# A nanobody against a DUF4440 protein

An arginine stands in a surface loop of the target, a DUF4440 domain-containing protein from Enterobacterales, where it meets two loops of a 120-residue nanobody. All structures and outcomes described here are unverified predictions from a structural model.

Target sequence: MTVVLDEIKALECSLHGVRRKDKLWLEKVLHADFREITRSGVMVDRQQTVAALTAETQDLRLEAEGFQLQTLNESCVILTYKTFLNRGNENRRYTLRASCWTNAGGTGWQMIFHQGTPAAETLTCG

Starting nanobody: QVQLQESGGGLVQAGGSLRLSCAASGSTSGIDSMGWYRQAPGKQRELVAAITRGGSTDYANSVKGRFTISRDNAANTVYLQMNSLKPEDTAVYYCNVLKEIVSTLPRDYWGQGTQVTVSS

Folding the sequences together gives this model.
């Protein structure tokens, strides 16, 4: 089987960069039943996600790290990681993220679910 | 698409107090984190305080016990109460709003900055 952390990580991160503006790419990477929950607690469907990603003109400085892959089977994995916006300082405020990827259709890996959650961080706990 | 209106800066004597306000308007759906950063001349911009929609707060060590952040979610307004001000608090204070339209598109909005000057 060809599932590797690096492959899923690359697909996930393609949505953080310039390829997010490519509607054909998004329709390839996002499963038809894709849904997500934003860190502010809003449920968003695939159509809303594609529309927002393709309309965004602001360059994001989203940094991602701490990727871990949890394999459920050959066609289903969960990716967890955390992100922050790079503001050129050491005070990082993280969002914890999970996504579910499936390849059950045999046409390549597609994201079927994503959720972001504000990290429970304080300056005293580091 | 999000407009930030800052107020409350100025000149104050050491030991004094100021209250900063920042109201977000425009496309405010999806605003989660609001807060304040500051930048003194020749220094990097640093976090002062932040607060999430749920009320979780984060403070720089240098301001703990002296500064209190709060927000009014209905008004999309964040406040910074600054007590026991010291000359080292002198800086331009920037309102910051994090909006998340969809999970991989956080948008970072910054105010124009308001000067806080603390004289000895």
């Amino acid at each position: 089987m060809t599932v590797v952390l690096d492959e899923i990580k690359a697909l996930e991160c393609s949505l953080h960069g310039v390829r997010r503006k490519d509607k054909l790419w998004l329709e390839k990477v996002l499963h038809a039943d894709f849904r997500e929950i934003t860190r502010s607690g809003v449920m968003v469907d695939r159509q809303q996600t594609v529309a927002a990603l393709t309309a965004e003109t602001q360059d994001l400085r989203l940094e991602a790290e701490g990727f871990q892959l949890q394999t459920l089977n050959e066609s289903c994995v969960i990716l967890t990681y955390k992100t922050f916006l790079n503001r050129g300082n050491e005070n990082r405020r993280y969002t914890l993220r999970a996504s579910c990827w499936t390849n059950a259709g045999g046409t390549g890996w597609q994201m079927i679910f994503h959720q972001g959650t504000p990290a429970a961080e304080t300056l005293t706990c580091g | 698409q999000v407009q930030l209106q800052e107020s409350g800066g100025g000149l104050v004597q050491a030991g004094g107090s100021l209250r900063l306000s920042c109201a977000a308007s425009g496309s405010t759906s999806g605003i989660d984190s609001m807060g304040w950063y500051r930048q003194a001349p020749g220094k990097q911009r640093e976090l002062v305080a932040a607060i999430t929609r749920g009320g979780s707060t984060d403070y720089a060590n240098s301001v703990k016990g002296r500064f209190t952040i709060s927000r009014d979610n209905a008004a999309n307004t964040v406040y910074l109460q600054m007590n026991s001000l010291k000359p080292e608090d002198t800086a331009v204070y920037y309102c910051n709003v994090l909006k998340e339209i969809v999970s991989t598109l956080p948008r970072d909005y910054w105010g124009q900055g308001t000067q806080v000057t603390v004289s000895s």

Residues are numbered sequentially along each chain, not by an antibody scheme. The arginine is target R39, met by binder D32 in CDR1 and by L98 and E100 in CDR3. The rest of CDR3 runs across the target's helices and strands. Every mutation is in the binder, and each variant is compared with the current lead, initially the starting nanobody.

## 1. E100→D and T104→I

Together, these CDR3 mutations are expected to lower affinity. In the lead, E100 forms a salt bridge with target R97 and a hydrogen bond to the R39 backbone, while T104 rests on target H16. The variant has no reliable pose, and the shorter acid or the bulkier isoleucine could be responsible.

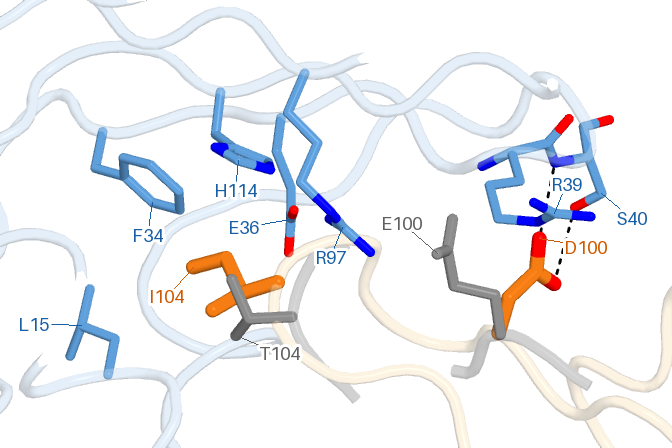
E100→D and T104→I near target R39, R97 and H114, with old side chains gray, new ones orange and target residues blue. Throughout, dashed lines are the polar contacts of just the one model drawn; the text follows the consensus of the predictions, so the two can differ.

## 2. E100→N

Relative to the current lead, E100→N greatly weakens the predicted association. No dependable pose emerges. Asparagine is shorter and uncharged, so it cannot keep the salt bridge to target R97, on which this lead may rely.

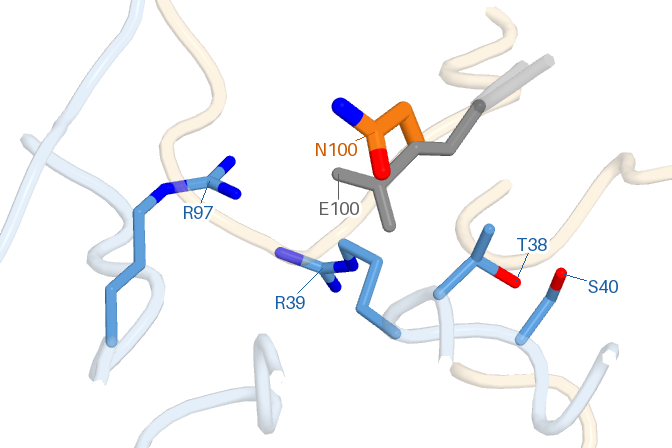
E100→N laid onto the earlier pose, beside target T38, R39, S40 and R97.

## 3. T104→V

For predicted binding, T104→V is detrimental. Valine nearly matches threonine in shape but lacks its hydroxyl, and the model no longer settles on a pose. The site beside target H16 may favor a polar group, although T104 shows only packing there.

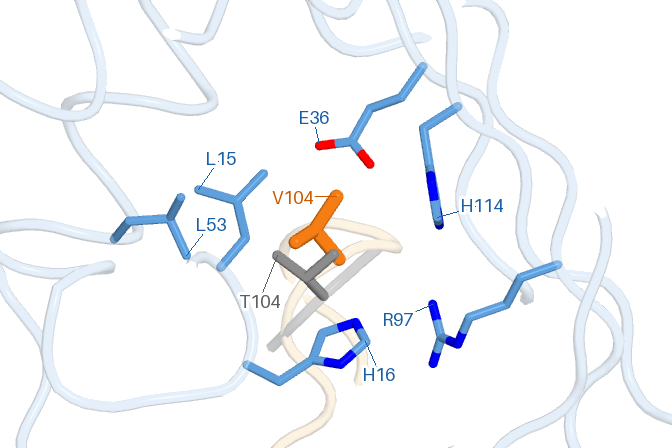
T104→V near target L15, H16, E36 and R97.

## 4. S33→G and N96→S

After these mutations, the binder is predicted to hold the target far more loosely. S33 in CDR1 and N96 in CDR3 both hydrogen-bond to target R93 in the lead. Trimming them plausibly removes that support, but the variant cannot be placed with confidence and their roles cannot be separated.

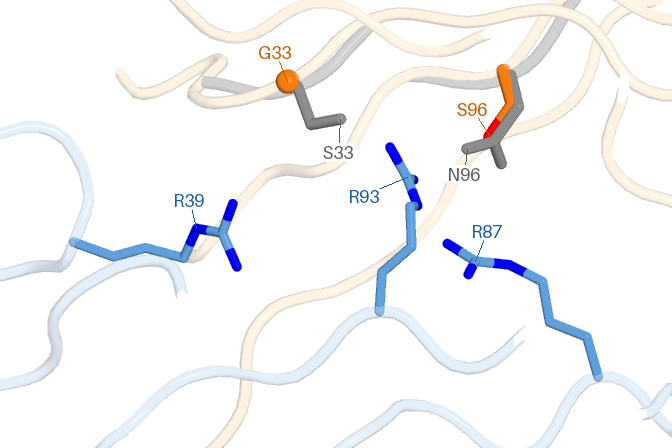
S33→G and N96→S laid onto the earlier pose, near target R39, R87 and R93.

## 5. G30→A and R107→E

This pair is expected to leave affinity intact. CDR1 position 30 still only grazes target S40. In CDR3, the charge reversal trades a salt bridge with target E56 for packing against Q58, while binder D108 gains contacts with target Q58 and L60 that may compensate. The lead is unchanged.

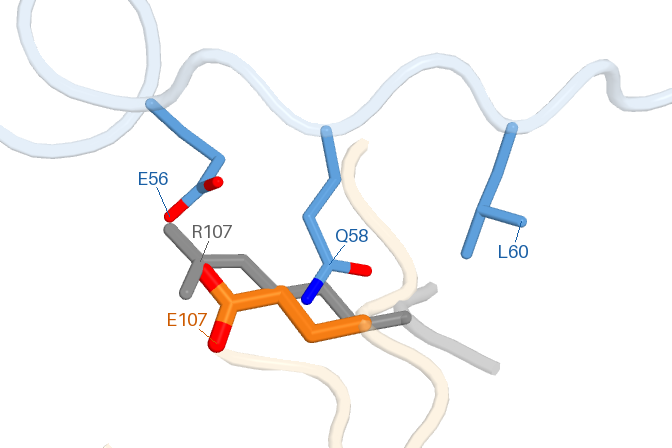
R107→E near target E56, Q58 and L60.

## 6. V102→P

V102→P sharply weakens the modelled association. This CDR3 valine lies against A52 and L53 on a target helix. Proline restricts the backbone and removes its amide hydrogen, which may distort the loop; no credible pose remains.

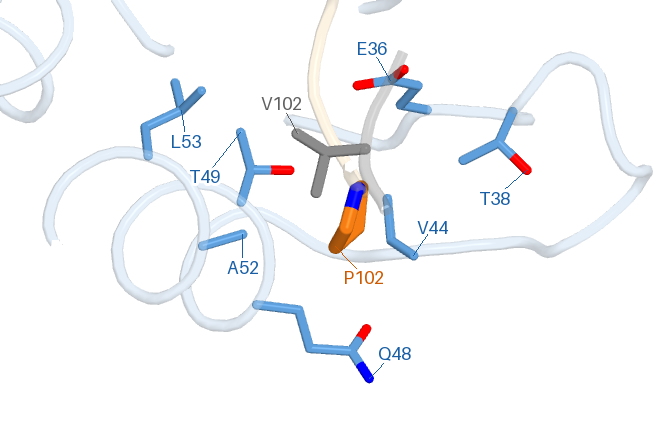
V102→P near target T49, A52 and L53.

## 7. S56→R and P106→Q

As far as predicted binding goes, this pair is beneficial, and the variant becomes the current lead. In CDR2, S56 has no steady contact, whereas the longer arginine packs against target E121 and hydrogen-bonds to its backbone. CDR3 position 106 moves from target L62 to L85.

The pose shifts as well: binder D58 gains a hydrogen bond to target N91, and E100 gains one to T38 while losing its salt bridge with R97. Neither mutation alone can take the credit.

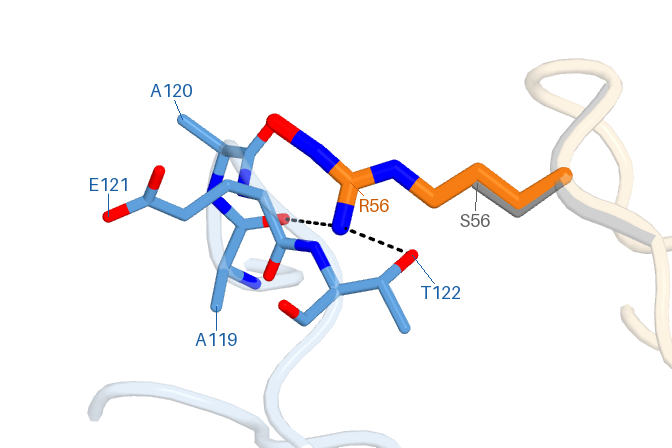
S56→R near target E121 and T122, with the old binder laid onto the new pose.

## 8. L105→W

With L105→W, the modelled grip is much looser. The CDR3 leucine fits against target A52, L53 and E56. Tryptophan leaves A52 and L53, reaches R20, Q58 and L60, and hydrogen-bonds to E56 as the pose shifts. The ring is probably too large for the leucine's place on the helix.

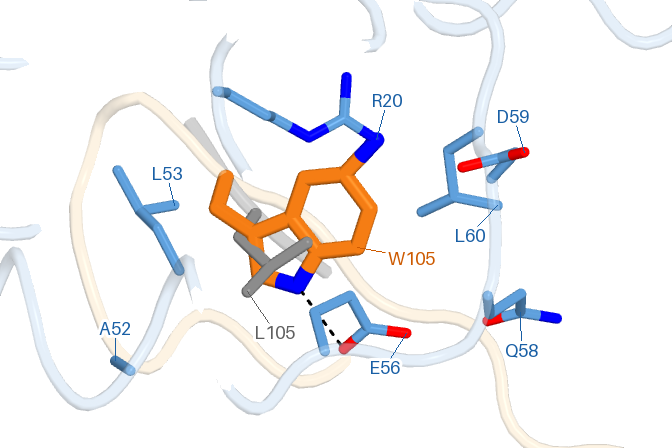
L105→W among target R20, A52, L53, E56, Q58 and L60.

## 9. D32→Q and D108→E

These mutations are expected to preserve affinity, and neither is carried forward. Q32 gives up the salt bridge with target R39 and leans on S40, suggesting that the bridge is dispensable. In CDR3, E108 keeps the aspartate's salt bridge with target R87 and its backbone hydrogen bond to Q58.

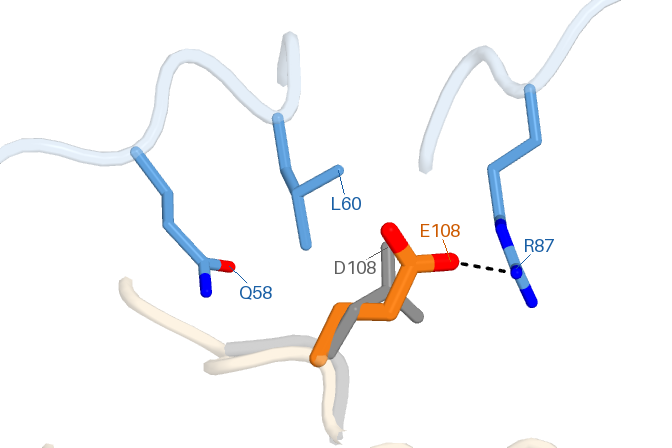
D108→E near target Q58, L60 and R87.

## 10. G30→S

G30→S does not appreciably alter the predicted association, so the lead stands. Serine brushes target V42 as well as S40, apparently too lightly to matter.

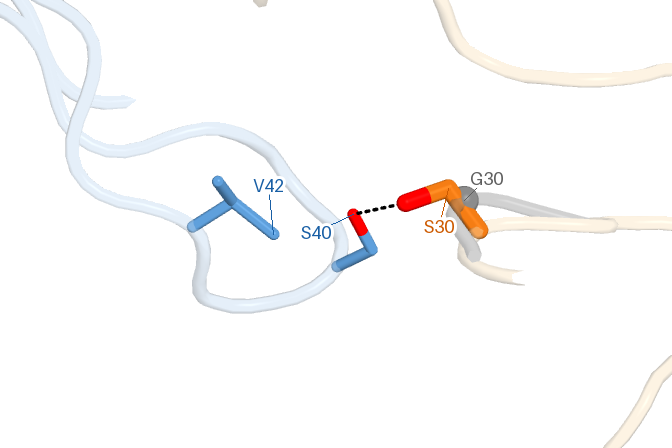
G30→S beside target S40 and V42.

## 11. G30→M and D32→Y

This CDR1 pair is computed to be detrimental to binding. M30 still only skims target S40, and Y32 replaces the R39 salt bridge with packing on R39 and P118. Because variant 9 tolerates losing that bridge, added bulk is the likelier cause, perhaps by disturbing the binder's packing on target E121 and N91, which disappears.

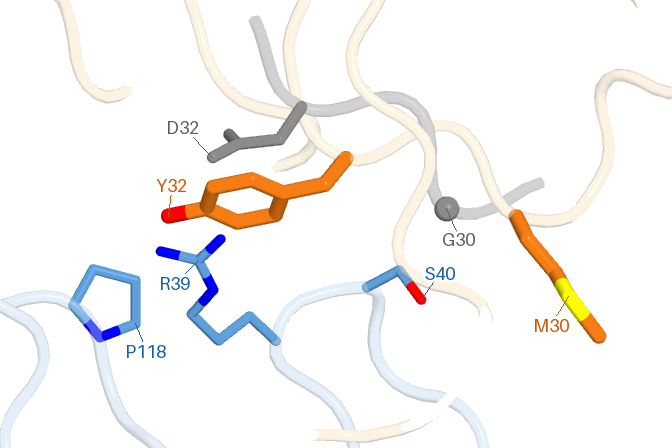
G30→M and D32→Y near target R39, S40 and P118.

## 12. L98→W

After L98→W, the binder is predicted to hold on more loosely. In the current lead, this CDR3 leucine lies against target L85 and R87. Tryptophan lies against R39 and R93 instead, so its size may cost a snug hydrophobic contact.

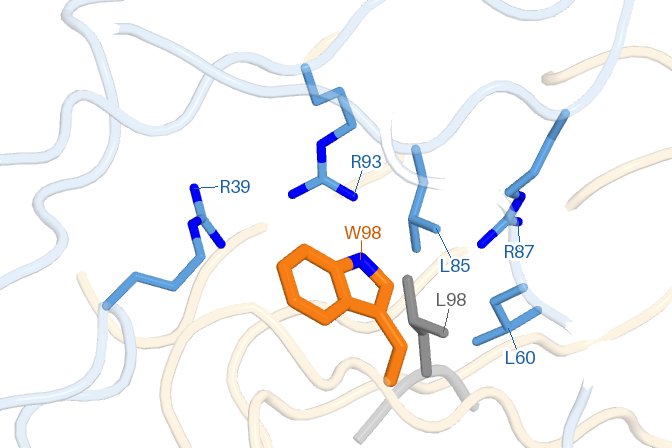
L98→W among target R39, L85, R87 and R93.

## 13. R56→K and R107→Y

This pair is expected to leave affinity about the same and is not retained. The pose shifts, and K56 loses the arginine's contacts with target E121. Y107 replaces the salt bridge to target E56 with a hydrogen bond and packing. Either the lost contacts matter little or the new ones offset them.

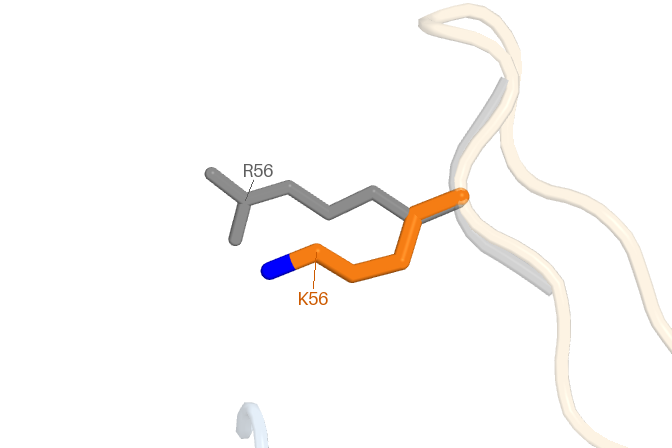
R56→K, with the old binder laid onto the new pose and no target residue close enough to draw.

## 14. S103→K

Relative to the current lead, S103→K weakens the computed association. The CDR3 serine hydrogen-bonds to target R97 and H114, and through its backbone to E36 and R97. Lysine reaches a salt bridge with target E12 and hydrogen bonds with H16 and Y81, but keeps only the E36 bond of the original set. Binder E100 also loses its bonds to target T38 and S40, suggesting that the long side chain unsettles the loop.

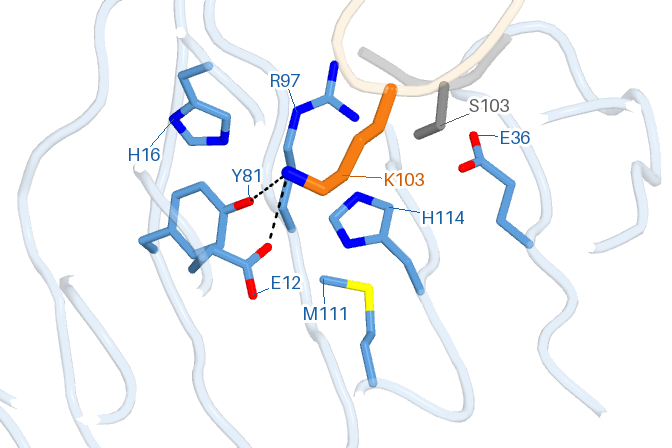
S103→K among target E12, H16, E36, Y81, R97 and H114.

## 15. E100→N

For predicted binding, E100→N is beneficial here, and the variant becomes the current lead. The glutamate hydrogen-bonds to target T38, R39 and S40; asparagine bonds to R39 and S40. Binder V102, T104 and L105 gain packing on target T49, R97 and R20, respectively.

The same mutation is very costly in variant 2. Since variant 7, however, the lead has lacked the E100 salt bridge to target R97, so the charge is probably no longer needed. A mutation's value depends on its background.

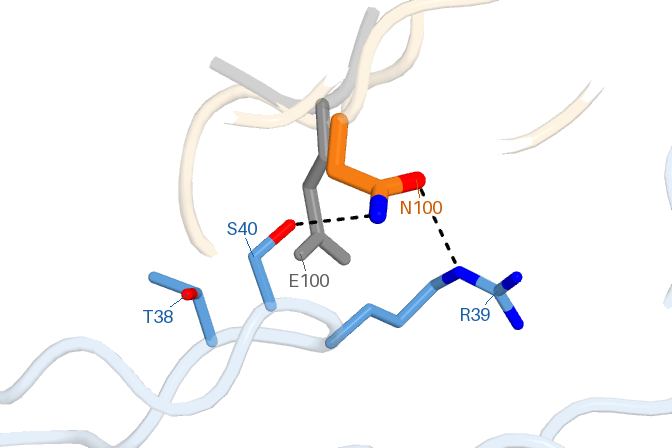
E100→N beside target T38, R39 and S40.

## 16. R53→I

With R53→I, the predicted hold is about as tight as the lead's. Neither side chain at this CDR2 position makes steady contact with the target. Binder D32 gains a salt bridge with target R93 to no evident benefit, and the lead stays.

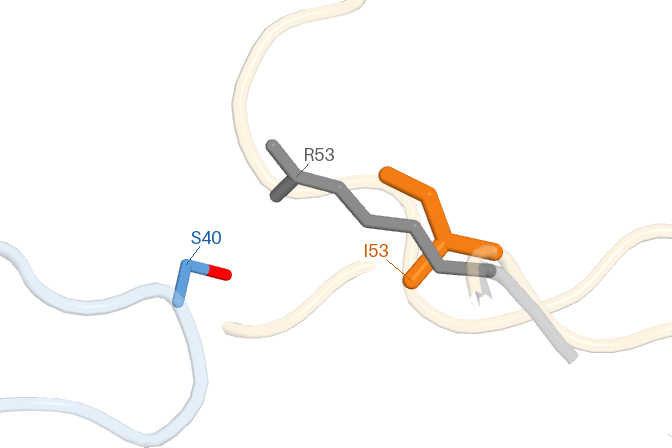
R53→I with target S40 nearby.

## 17. G30→N and Y59→F

These mutations are expected to leave affinity intact and are not carried forward. N30 turns a glancing contact with target S40 into a hydrogen bond, which may be too exposed to add much. CDR2 position 59 has no steady target contact before or after.

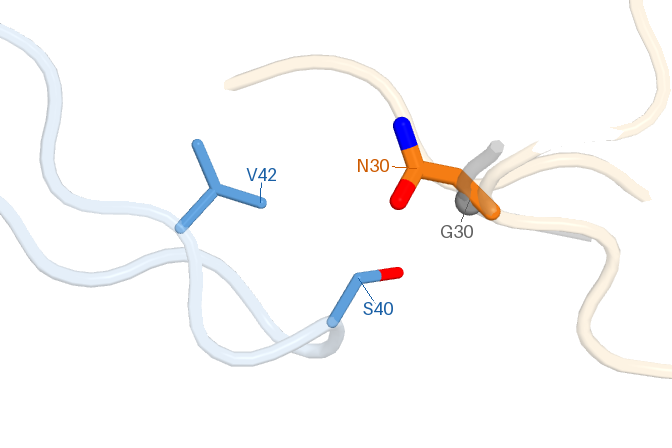
G30→N beside target S40 and V42.

## 18. R56→S and D108→K

This pair greatly weakens the predicted association. The model finds no trustworthy pose. Serine is too short to keep the arginine's packing on target R93 and E121, and lysine puts a positive charge where D108 pairs with target R87. Repulsion is a plausible cause, but the mutations are not tested separately.

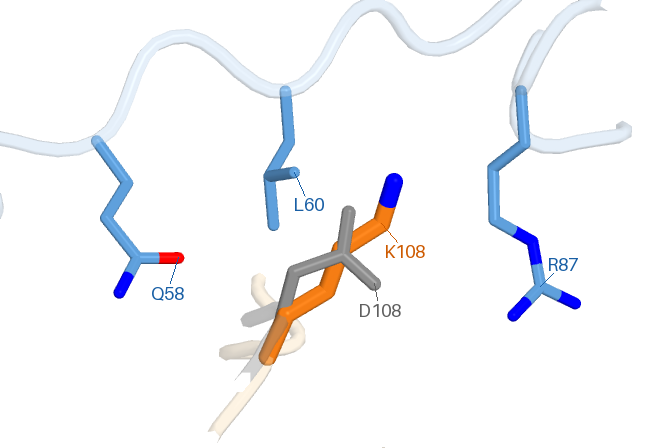
D108→K near target Q58, L60 and R87.

## The resulting design

Variant 15 is the best overall, carrying S56→R, E100→N and P106→Q. It is predicted to bind far better than the starting nanobody, with moderate confidence in the modelled interface.

Final nanobody: QVQLQESGGGLVQAGGSLRLSCAASGSTSGIDSMGWYRQAPGKQRELVAAITRGGRTDYANSVKGRFTISRDNAANTVYLQMNSLKPEDTAVYYCNVLKNIVSTLQRDYWGQGTQVTVSS

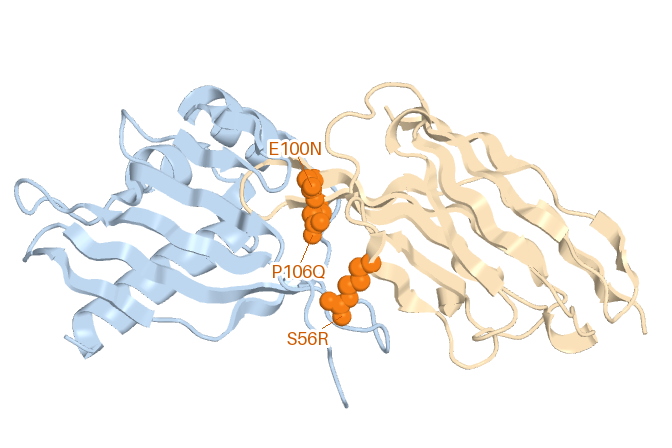
The final complex, with the target pale blue, the binder pale orange and side chains that differ from the start as orange spheres.

## What the target wants

The predictions favor an interface carried mainly by CDR3, with side chains of modest size. Binder V102 and L105 supply aliphatic packing on the target helix around L53, and L98 covers target L85. Small, polar S103 and T104 suit the area around target E36, R97 and H16. An acid at 108, aspartate or glutamate, pairs with target R87.

Binder R56 and Q106 are favored as a pair, and with them present, neutral N100 suits the target's R39–S40 loop. Binder positions 30, 53, 59 and 107 appear more tolerant.

The predictions disfavor tryptophan at 98 or 105, proline at 102, lysine at 103 and valine at 104. They also disfavor enlarging 30 and 32 together, trimming 33 and 96 together, and combining S56 with K108. Extra contacts alone do not improve predicted binding, especially when they displace a well-fitted part of CDR3.